The target was the divalent ion tolerance protein. Its binding site ran from a set of strands bearing exposed aromatic side chains, across proline-containing loops, to helices carrying charged residues.

Target sequence: MTDAIIVLVTAPTEDKAAELARALVEAQLAACGNIVPGLRSIYRWEGKVQDEPEVLLLLKTRAALFEPLRARIVELHPYNVPEVLRVDIAEGHAPYLSWILGSTRAPD

Starting binder, a minibinder of 93 residues: GKEYSFVEFLEEFGDPEVAEIFKKYPILARYLYQSFKLLAENNGVEIKQSEDGSKFKLEATEKFLKEFKKFVEKHKKILKELDEQLKEAEENQ

This is the structural model for those sequences.
Amino acid sequence: MTDAIIVLVTAPTEDKAAELARALVEAQLAACGNIVPGLRSIYRWEGKVQDEPEVLLLLKTRAALFEPLRARIVELHPYNVPEVLRVDIAEGHAPYLSWILGSTRAPD
Amino acid sequence: GKEYSFVEFLEEFGDPEVAEIFKKYPILARYLYQSFKLLAENNGVEIKQSEDGSKFKLEATEKFLKEFKKFVEKHKKILKELDEQLKEAEENQ
């Protein structure tokens, strides 16, 4: 396992994803945020299957920063219970992994 | 007690303007519903869903309904902003 992680965040709009990404990168809680429009969220709600557009935000950061990152996302996200999921990076291109660590603040 | 969809519950005890947003964008209703479940838990209120998940019921005190109205008002500004942004996104497709 590397010291880097991907954090998946679903946002209702591209503008909200960009607001989150900008704030988190500026605070050095994430090295970068990739915004992927065109997400279709298919889910059951009140007995019916829904199919609605959303946006995926991919954040790259260090594992030690997950908790402060998660907490900041919860503060900024339009919903109190946002989707914030950690995916551990088993292996990666070493110079890219070093860039992630060098682009994020030191853990507390 | 009486069974509600979340939209029906908002119409009666919350805010009709928010209810209209949720009719248009069910995904926003789903997100606020998760927060509503936490609010109920934190106030000792049990939510019982119907077998198919289409409705729910709860034993709500006047105190809880006042907290619910405050909760809805707290989220209204953001929901209205999202309504506007989603409308713009539809127009730009």

All structures and outcomes here were computed, and binding was never measured.

In the starting model, the binder's helix 3 lay against target Tyr43, Trp45 and the loop from Tyr79 to Val81. Helix 1 also reached Trp45, while helix 4 ran from target Asn80 and Pro78 to Pro12, Thr13 and Lys16. Each design was made from, and compared with, the best one so far, called the template.

The first design was Y31H/Q34M/F71M. In binder helix 3, Tyr31 had hydrogen-bonded to target Glu54 and rested on Tyr79, and Gln34 had lain against target Val81. Phe71, in helix 4, had only grazed target Asn80. The modelled interface improved, and this design became the template. His31 kept the Tyr79 contact and hydrogen-bonded to the backbone of target Val81, Met34 stayed on that valine, and Met71 made no lasting contact. The backbone bond and a more hydrophobic neighbour for the valine may both have helped, but neither was tested alone.

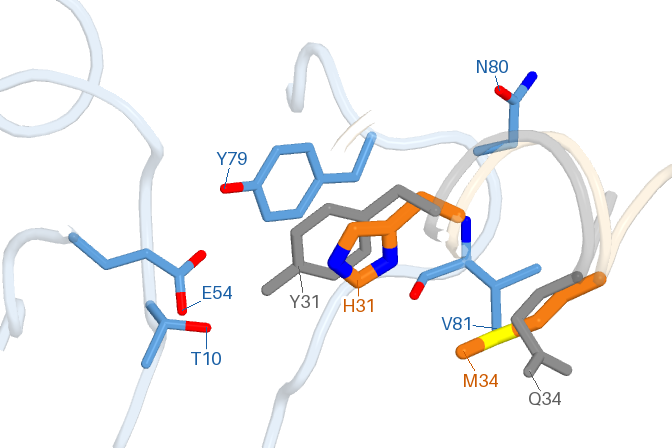
Y31H/Q34M near target Glu54, Tyr79 and Val81, with old side chains in gray, new ones in orange and target residues in blue. The close-ups each come from a single predicted structure, whose polar contacts are dashed; the text goes by what most predictions agree on, which may be fewer bonds.

Y33L/L82M changed binder Tyr33, which had leaned on target Trp45 from helix 3, and Leu82, which had sat among target Pro12, Lys16 and Pro78 from helix 4. The design scored far below the template, and no reliable binding mode emerged. Losing an aromatic partner for the tryptophan or lengthening the side chain between the prolines could each have been responsible.

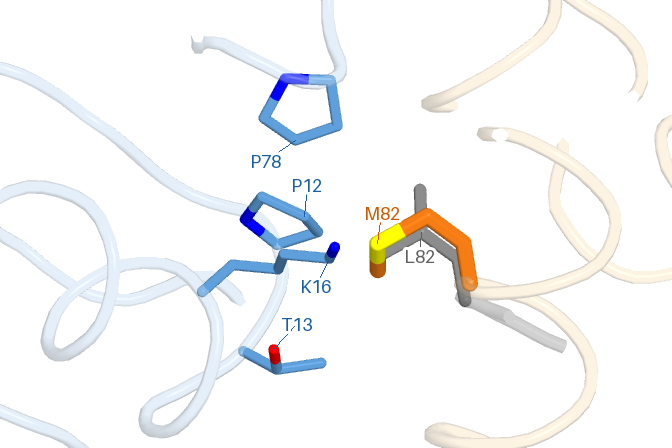
L82M beside target Pro12, Lys16 and Pro78.

Next came S5T/H75Q/L82V/Q85E. Binder Ser5, in a loop, had brushed target Glu46. On either side of Leu82 in helix 4, His75 had hydrogen-bonded to target Asn80 and Gln85 to target Thr13. The set was predicted to be helpful and was carried forward. Thr5, Gln75 and Val82 kept their predecessors' partners, while Glu85 retained the Thr13 bond, lay against target Thr13, Asp15 and Lys16, and formed a salt bridge with the lysine. That bridge was a plausible source of the gain, despite the nearby negative charges of target Asp15 and Glu19, though the swaps were not separated.

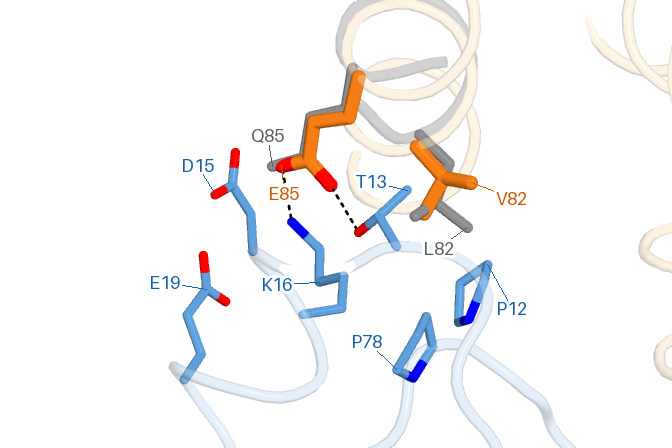
L82V/Q85E with target Pro12, Thr13, Asp15, Lys16 and Pro78.

E85I, on its own, replaced the binder glutamate that had linked target Thr13 and Lys16. The modelled interface deteriorated sharply, and the binder could no longer be placed with confidence. Isoleucine can form neither a side-chain hydrogen bond nor a salt bridge, which suggested that this polar patch needed a polar partner.

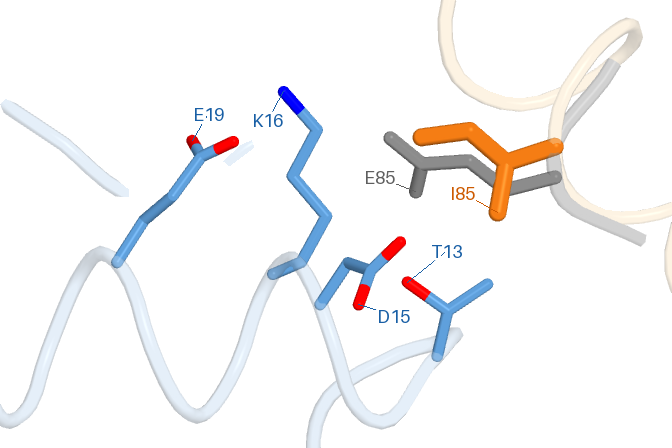
E85I facing target Thr13, Asp15, Lys16 and Glu19.

In F6H/A29L/V82A, the swaps fell on binder Phe6 of helix 1 and Ala29 of helix 3, both of which had touched target Trp45, and on Val82 by the target prolines. The combination was predicted to be very harmful and gave no dependable complex. A more polar ring, crowding at the tryptophan and a gap beside the prolines were all possible causes.

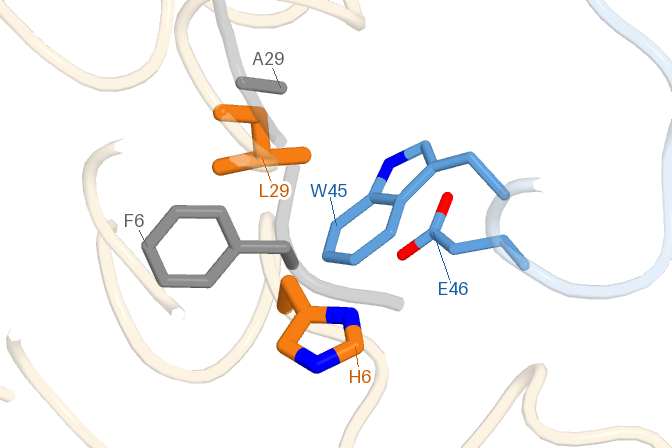
F6H/A29L next to target Trp45 and Glu46.

I27N altered a helix 3 residue whose backbone had hydrogen-bonded to target Tyr43 and Glu52, and which had also rested against both and against Glu54. It scored level with the template and was not kept. Asn27 preserved the backbone bonds and traded some packing for hydrogen bonds to target Glu54 and Tyr79. The exchange appeared roughly even, perhaps because polar groups must give up water to pair.

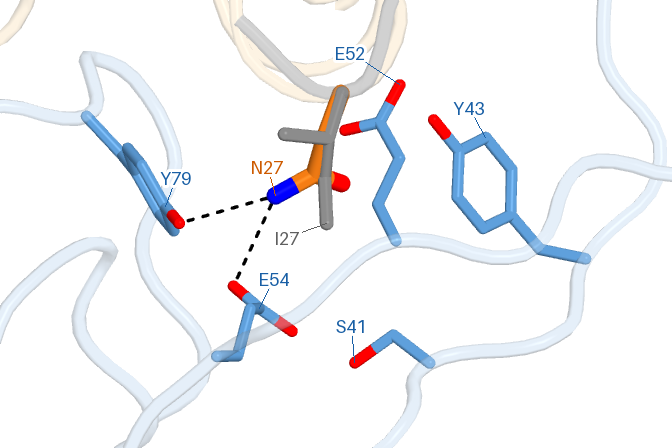
I27N among target Tyr43, Glu52, Glu54 and Tyr79.

L32G/E81I removed the side chain of binder Leu32, at the fringe of target Asn80, and the charge of Glu81, which had formed a salt bridge with target Lys16. The pair was predicted to be harmless, and the template stayed. Gly32 had no persistent contact, Ile81 scarcely reached the lysine, and binder Ser35 gained a hydrogen bond to target Asn80. The lost bridge seemed dispensable, possibly because binder Glu85 still paired with the same lysine.

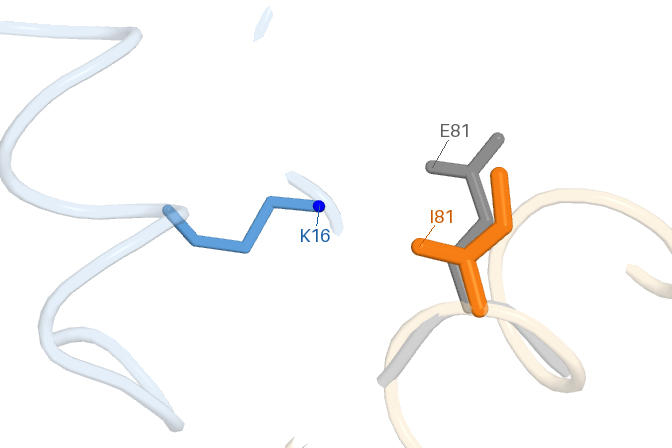
E81I opposite target Lys16.

Both swaps of V82Q/E85R lay in helix 4, where Val82 had nestled against target Pro12 and Pro78 and Glu85 had paired with target Lys16. This design fell far below the template, and its placement was uncertain. An amide against the proline rings and a positive charge beside the lysine were both likely liabilities.

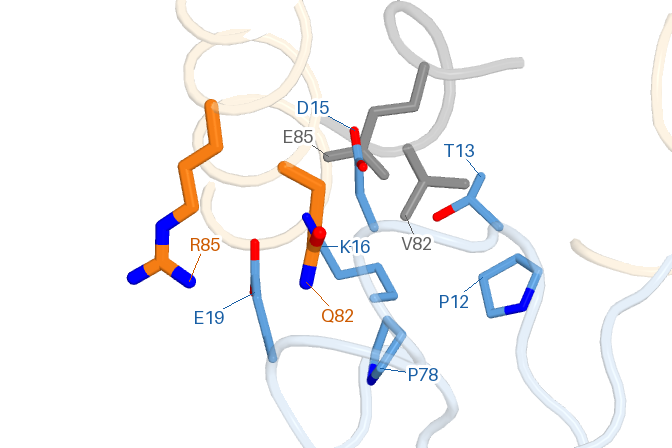
V82Q/E85R laid onto the template's pose, with target Pro12, Thr13, Lys16 and Pro78.

I27M/A29G returned to helix 3, changing the isoleucine on target Tyr43, Glu52 and Glu54 and the alanine on target Trp45. The modelled interface neither improved nor deteriorated, so the template was retained. Met27 held the same backbone bonds, Gly29 only skimmed the tryptophan, and binder Phe6 lost its packing there. The contacts did not explain why those losses cost so little.

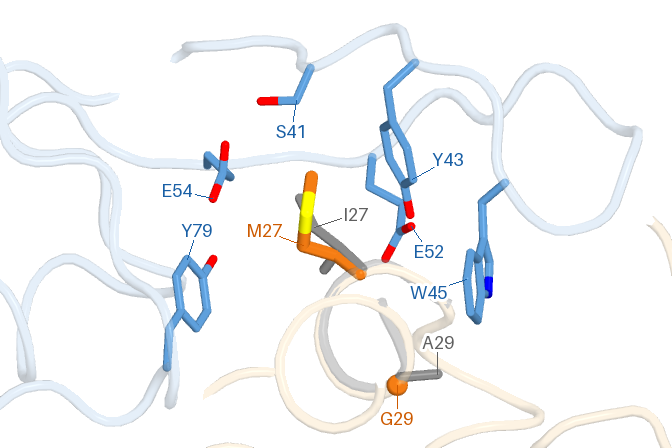
I27M/A29G alongside target Tyr43, Trp45, Glu52 and Glu54.

T5K/V82W put lysine at binder Thr5, marginally in touch with target Glu46, and tryptophan at Val82, amid target Pro12, Lys16 and Pro78. The predicted effect was strongly harmful, with no trustworthy arrangement of the two chains. The bulky indole was the likelier cause, since it probably needed more room than leucine or valine had.

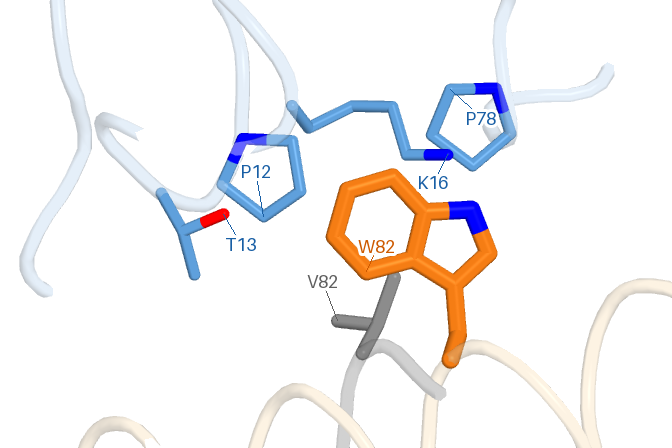
V82W near target Pro12, Lys16 and Pro78.

The single swap F6A trimmed the binder phenylalanine that had lain on target Trp45 and made a backbone hydrogen bond with Glu46. It scored below the template. Ala6 made no stable contact, and helix 3 settled differently: binder Pro26 gained contacts with target Tyr43 and Trp45, but Ile27 lost its bond to target Glu52 and His31 its packing on target Tyr79. The phenyl ring therefore seemed to help seat the binder as a whole.

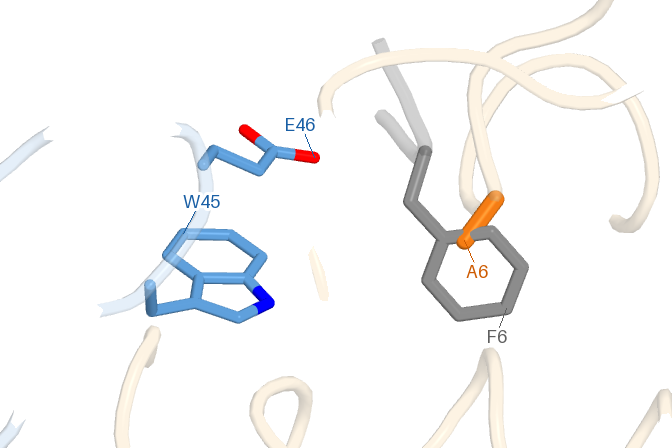
F6A by target Trp45 and Glu46.

T5R/E85L exchanged the loop threonine near target Glu46 and the helix 4 glutamate that had engaged target Thr13 and Lys16. The modelled interface deteriorated. Arg5 remained peripheral, while Leu85 touched target Asp15 and Lys16 without a hydrogen bond or salt bridge, and binder Ile78 and Val82 slipped off that lysine. As with E85I, the loss of polar contacts was the probable reason.

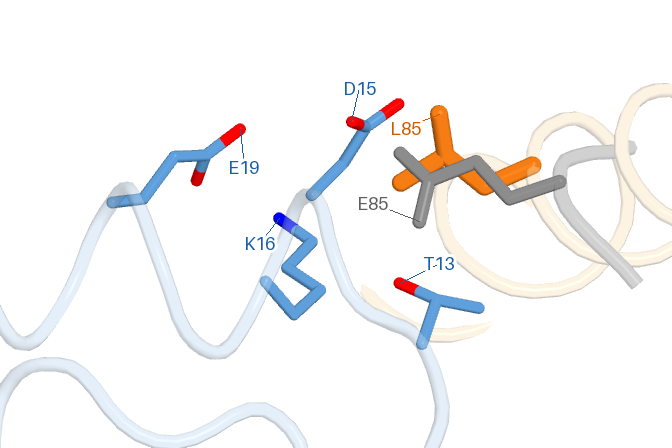
E85L with target Thr13, Asp15, Lys16 and Glu19.

A29Y/Q75H/E81K/L86F spanned the site. Binder Ala29 had contacted target Trp45, and Gln75, Glu81 and Leu86 had met target Asn80, Lys16 and Thr13, respectively. The design scored far below the template and yielded no convincing complex. Histidine at position 75 had been accommodated in the starting binder, so suspicion fell more on the other swaps, particularly a large ring in place of alanine and a lysine facing a lysine.

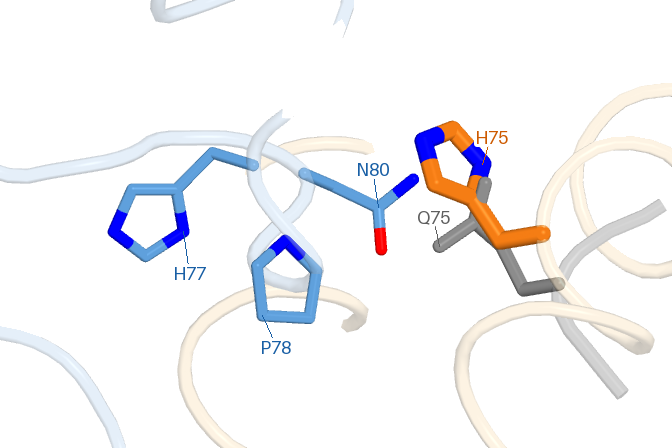
Q75H beside target His77, Pro78 and Asn80.

T5K/H31R/I78L combined the loop swap near target Glu46 with changes to binder His31, on target Tyr79 and Val81, and Ile78, on target Lys16 and Pro78. It was predicted to be harmless but no advance, and was set aside. Arg31 kept the histidine's contacts and added a salt bridge to target Glu83, whereas Leu78 held only the proline, so a gain and a loss may have cancelled. Lys5 was tolerated here, which pointed further to the tryptophan as the trouble in T5K/V82W.

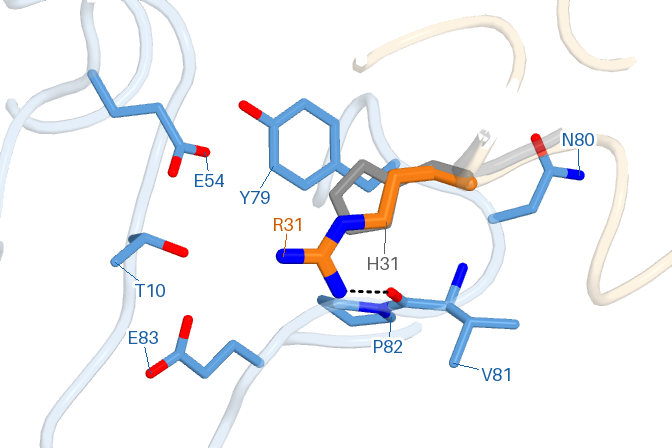
H31R among target Tyr79, Val81 and Glu83.

L86K changed a single leucine, late in helix 4, that had rested on target Thr13. The modelled interface improved, giving a new template. Lys86 lay against target Pro12 and hydrogen-bonded to the backbones of Pro12 and Pro53. A long side chain ending in an amine probably suited this spot because it could reach carbonyl oxygens that leucine could not bond with.

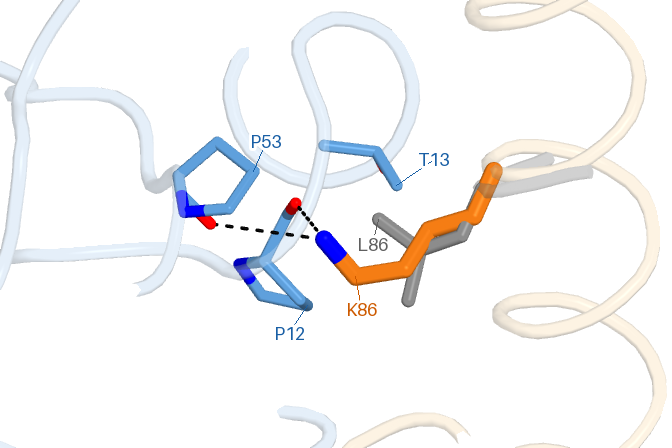
L86K next to target Pro12, Thr13 and Pro53.

I27Q/I78K/E88R replaced binder Ile27 on the target strands, Ile78 on target Lys16 and Pro78, and Glu88, which had sat near the like charge of target Asp15. It scored about the same as the template and was not adopted. Gln27 added a hydrogen bond to target Glu54, Lys78 bonded to the backbones of target Glu75 and His77, and Arg88 formed a salt bridge with target Asp15. Why these additions brought no gain was unclear from the contacts.

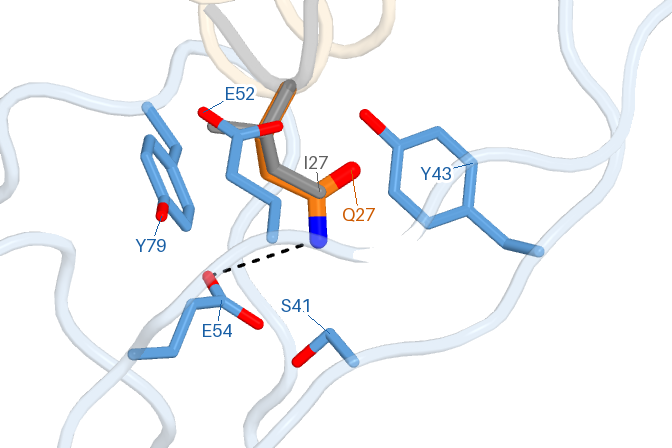
I27Q with target Tyr43, Glu52, Glu54 and Tyr79.

Y25A/I27V/E81A shortened three binder residues: loop Tyr25, which had glanced off target Glu52, Ile27 on target Tyr43, Glu52 and Glu54, and Glu81, paired with target Lys16. The modelled interface deteriorated severely, leaving no reliable pose. Positions 27 and 81 had accepted other swaps, so the tyrosine may have supported the binder's own structure, although a poor fit of valine or a cumulative effect remained possible.

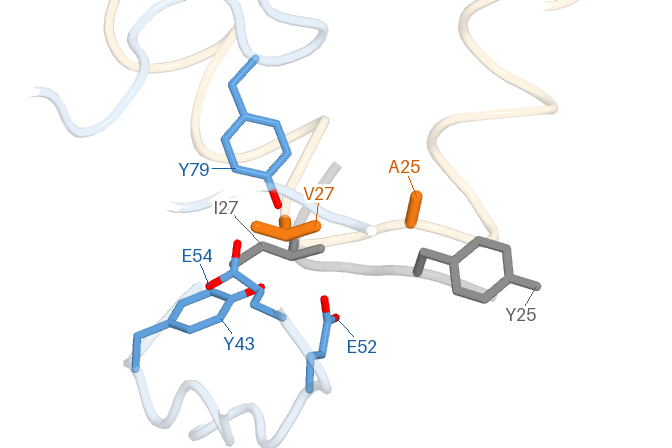
Y25A/I27V near target Tyr43, Glu52 and Glu54.

K23A/S35G involved binder Lys23 in helix 2, which had no regular target partner, and Ser35 in helix 3, which had touched target Asn80. The design scored above the template and replaced it. Ala23 stayed out of contact and Gly35 only brushed target Asn80 and Val81. Binder Gln75 lost its hold on that asparagine, and Lys86 its bond to target Pro53. These changes did not account for the improvement.

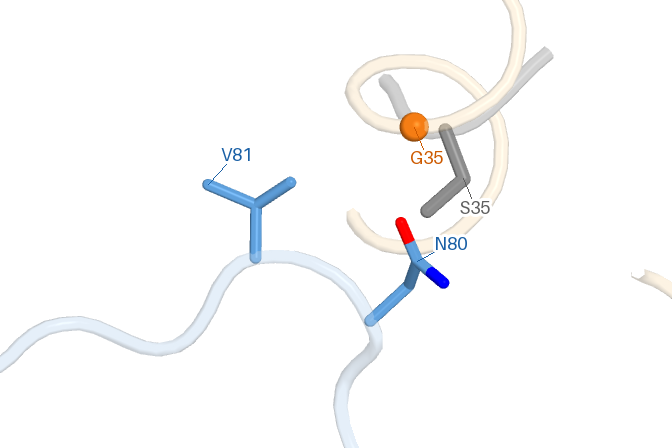
S35G beside target Asn80 and Val81.

L32M/E73M/I78K changed binder Leu32, by then resting on target Asn80, Glu73, away from the interface in helix 4, and Ile78, on target Lys16 and Pro78. The swaps were predicted to be helpful and were kept. Met32 stayed on the asparagine and Met73 remained out of contact. Lys78 hydrogen-bonded to the backbones of target Glu75 and Leu76 and lay along Leu76 and Pro78, while binder Gln75 gained a bond to the backbone of target His77. Lysine suits the free carbonyls at a helix end, but I78K had also appeared in a neutral design, so any benefit may have depended on the surrounding swaps.

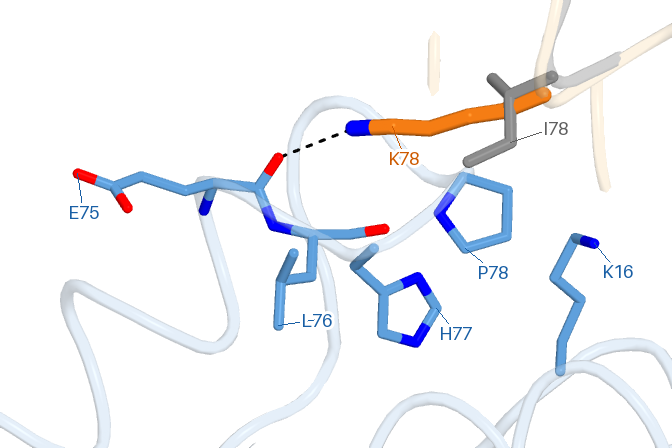
I78K with target Lys16, Glu75, Leu76, His77 and Pro78.

That design was the best overall. It carried S5T/K23A/Y31H/L32M/Q34M/S35G/F71M/E73M/H75Q/I78K/L82V/Q85E/L86K, scored far above the starting binder and had a confidently predicted interface.

Final sequence: GKEYTFVEFLEEFGDPEVAEIFAKYPILARHMYMGFKLLAENNGVEIKQSEDGSKFKLEATEKFLKEFKKMVMKQKKKLKEVDEEKKEAEENQ

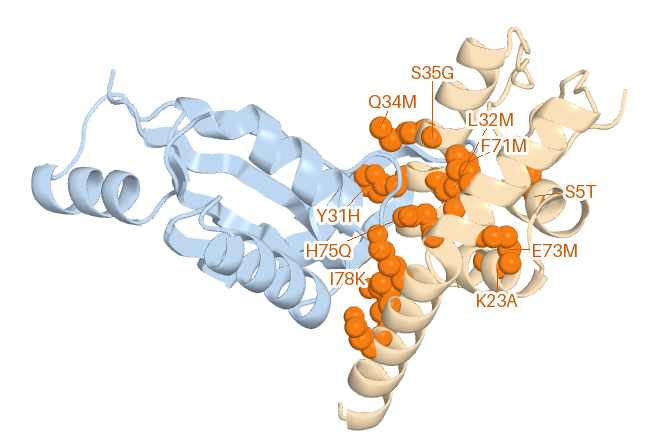
The whole final complex, with the target in pale blue, the binder in pale orange and side chains that differ from the start as orange spheres.

Around target Tyr43 and Trp45, the predictions favored a cluster of binder Phe6, Ala29, Arg30 and Tyr33, with an aromatic ring at position 6 and probably a small residue at 29. Binder position 27 bonded to the strands through its backbone and accepted isoleucine, asparagine, methionine or glutamine. Along the target loop from Tyr79 to Val81, the preferred pattern was histidine or arginine at binder position 31, bonding to the target backbone, with methionines at 32 and 34 in the best design.

On helix 4, the predictions favored a medium-sized branched hydrophobic residue at 82, between target Pro12 and Pro78, and glutamate at 85 to engage target Thr13 and Lys16. They also favored long hydrogen-bond donors reaching the target backbone, most clearly binder Lys86 and less certainly Gln75 and Lys78. The clearest things to avoid were removing the ring at binder position 6 and placing a hydrophobic residue at 85. Bulk at 29, arginine at 85, and alanine, glutamine, methionine or tryptophan at 82 were also disfavored, though each was seen only alongside other swaps.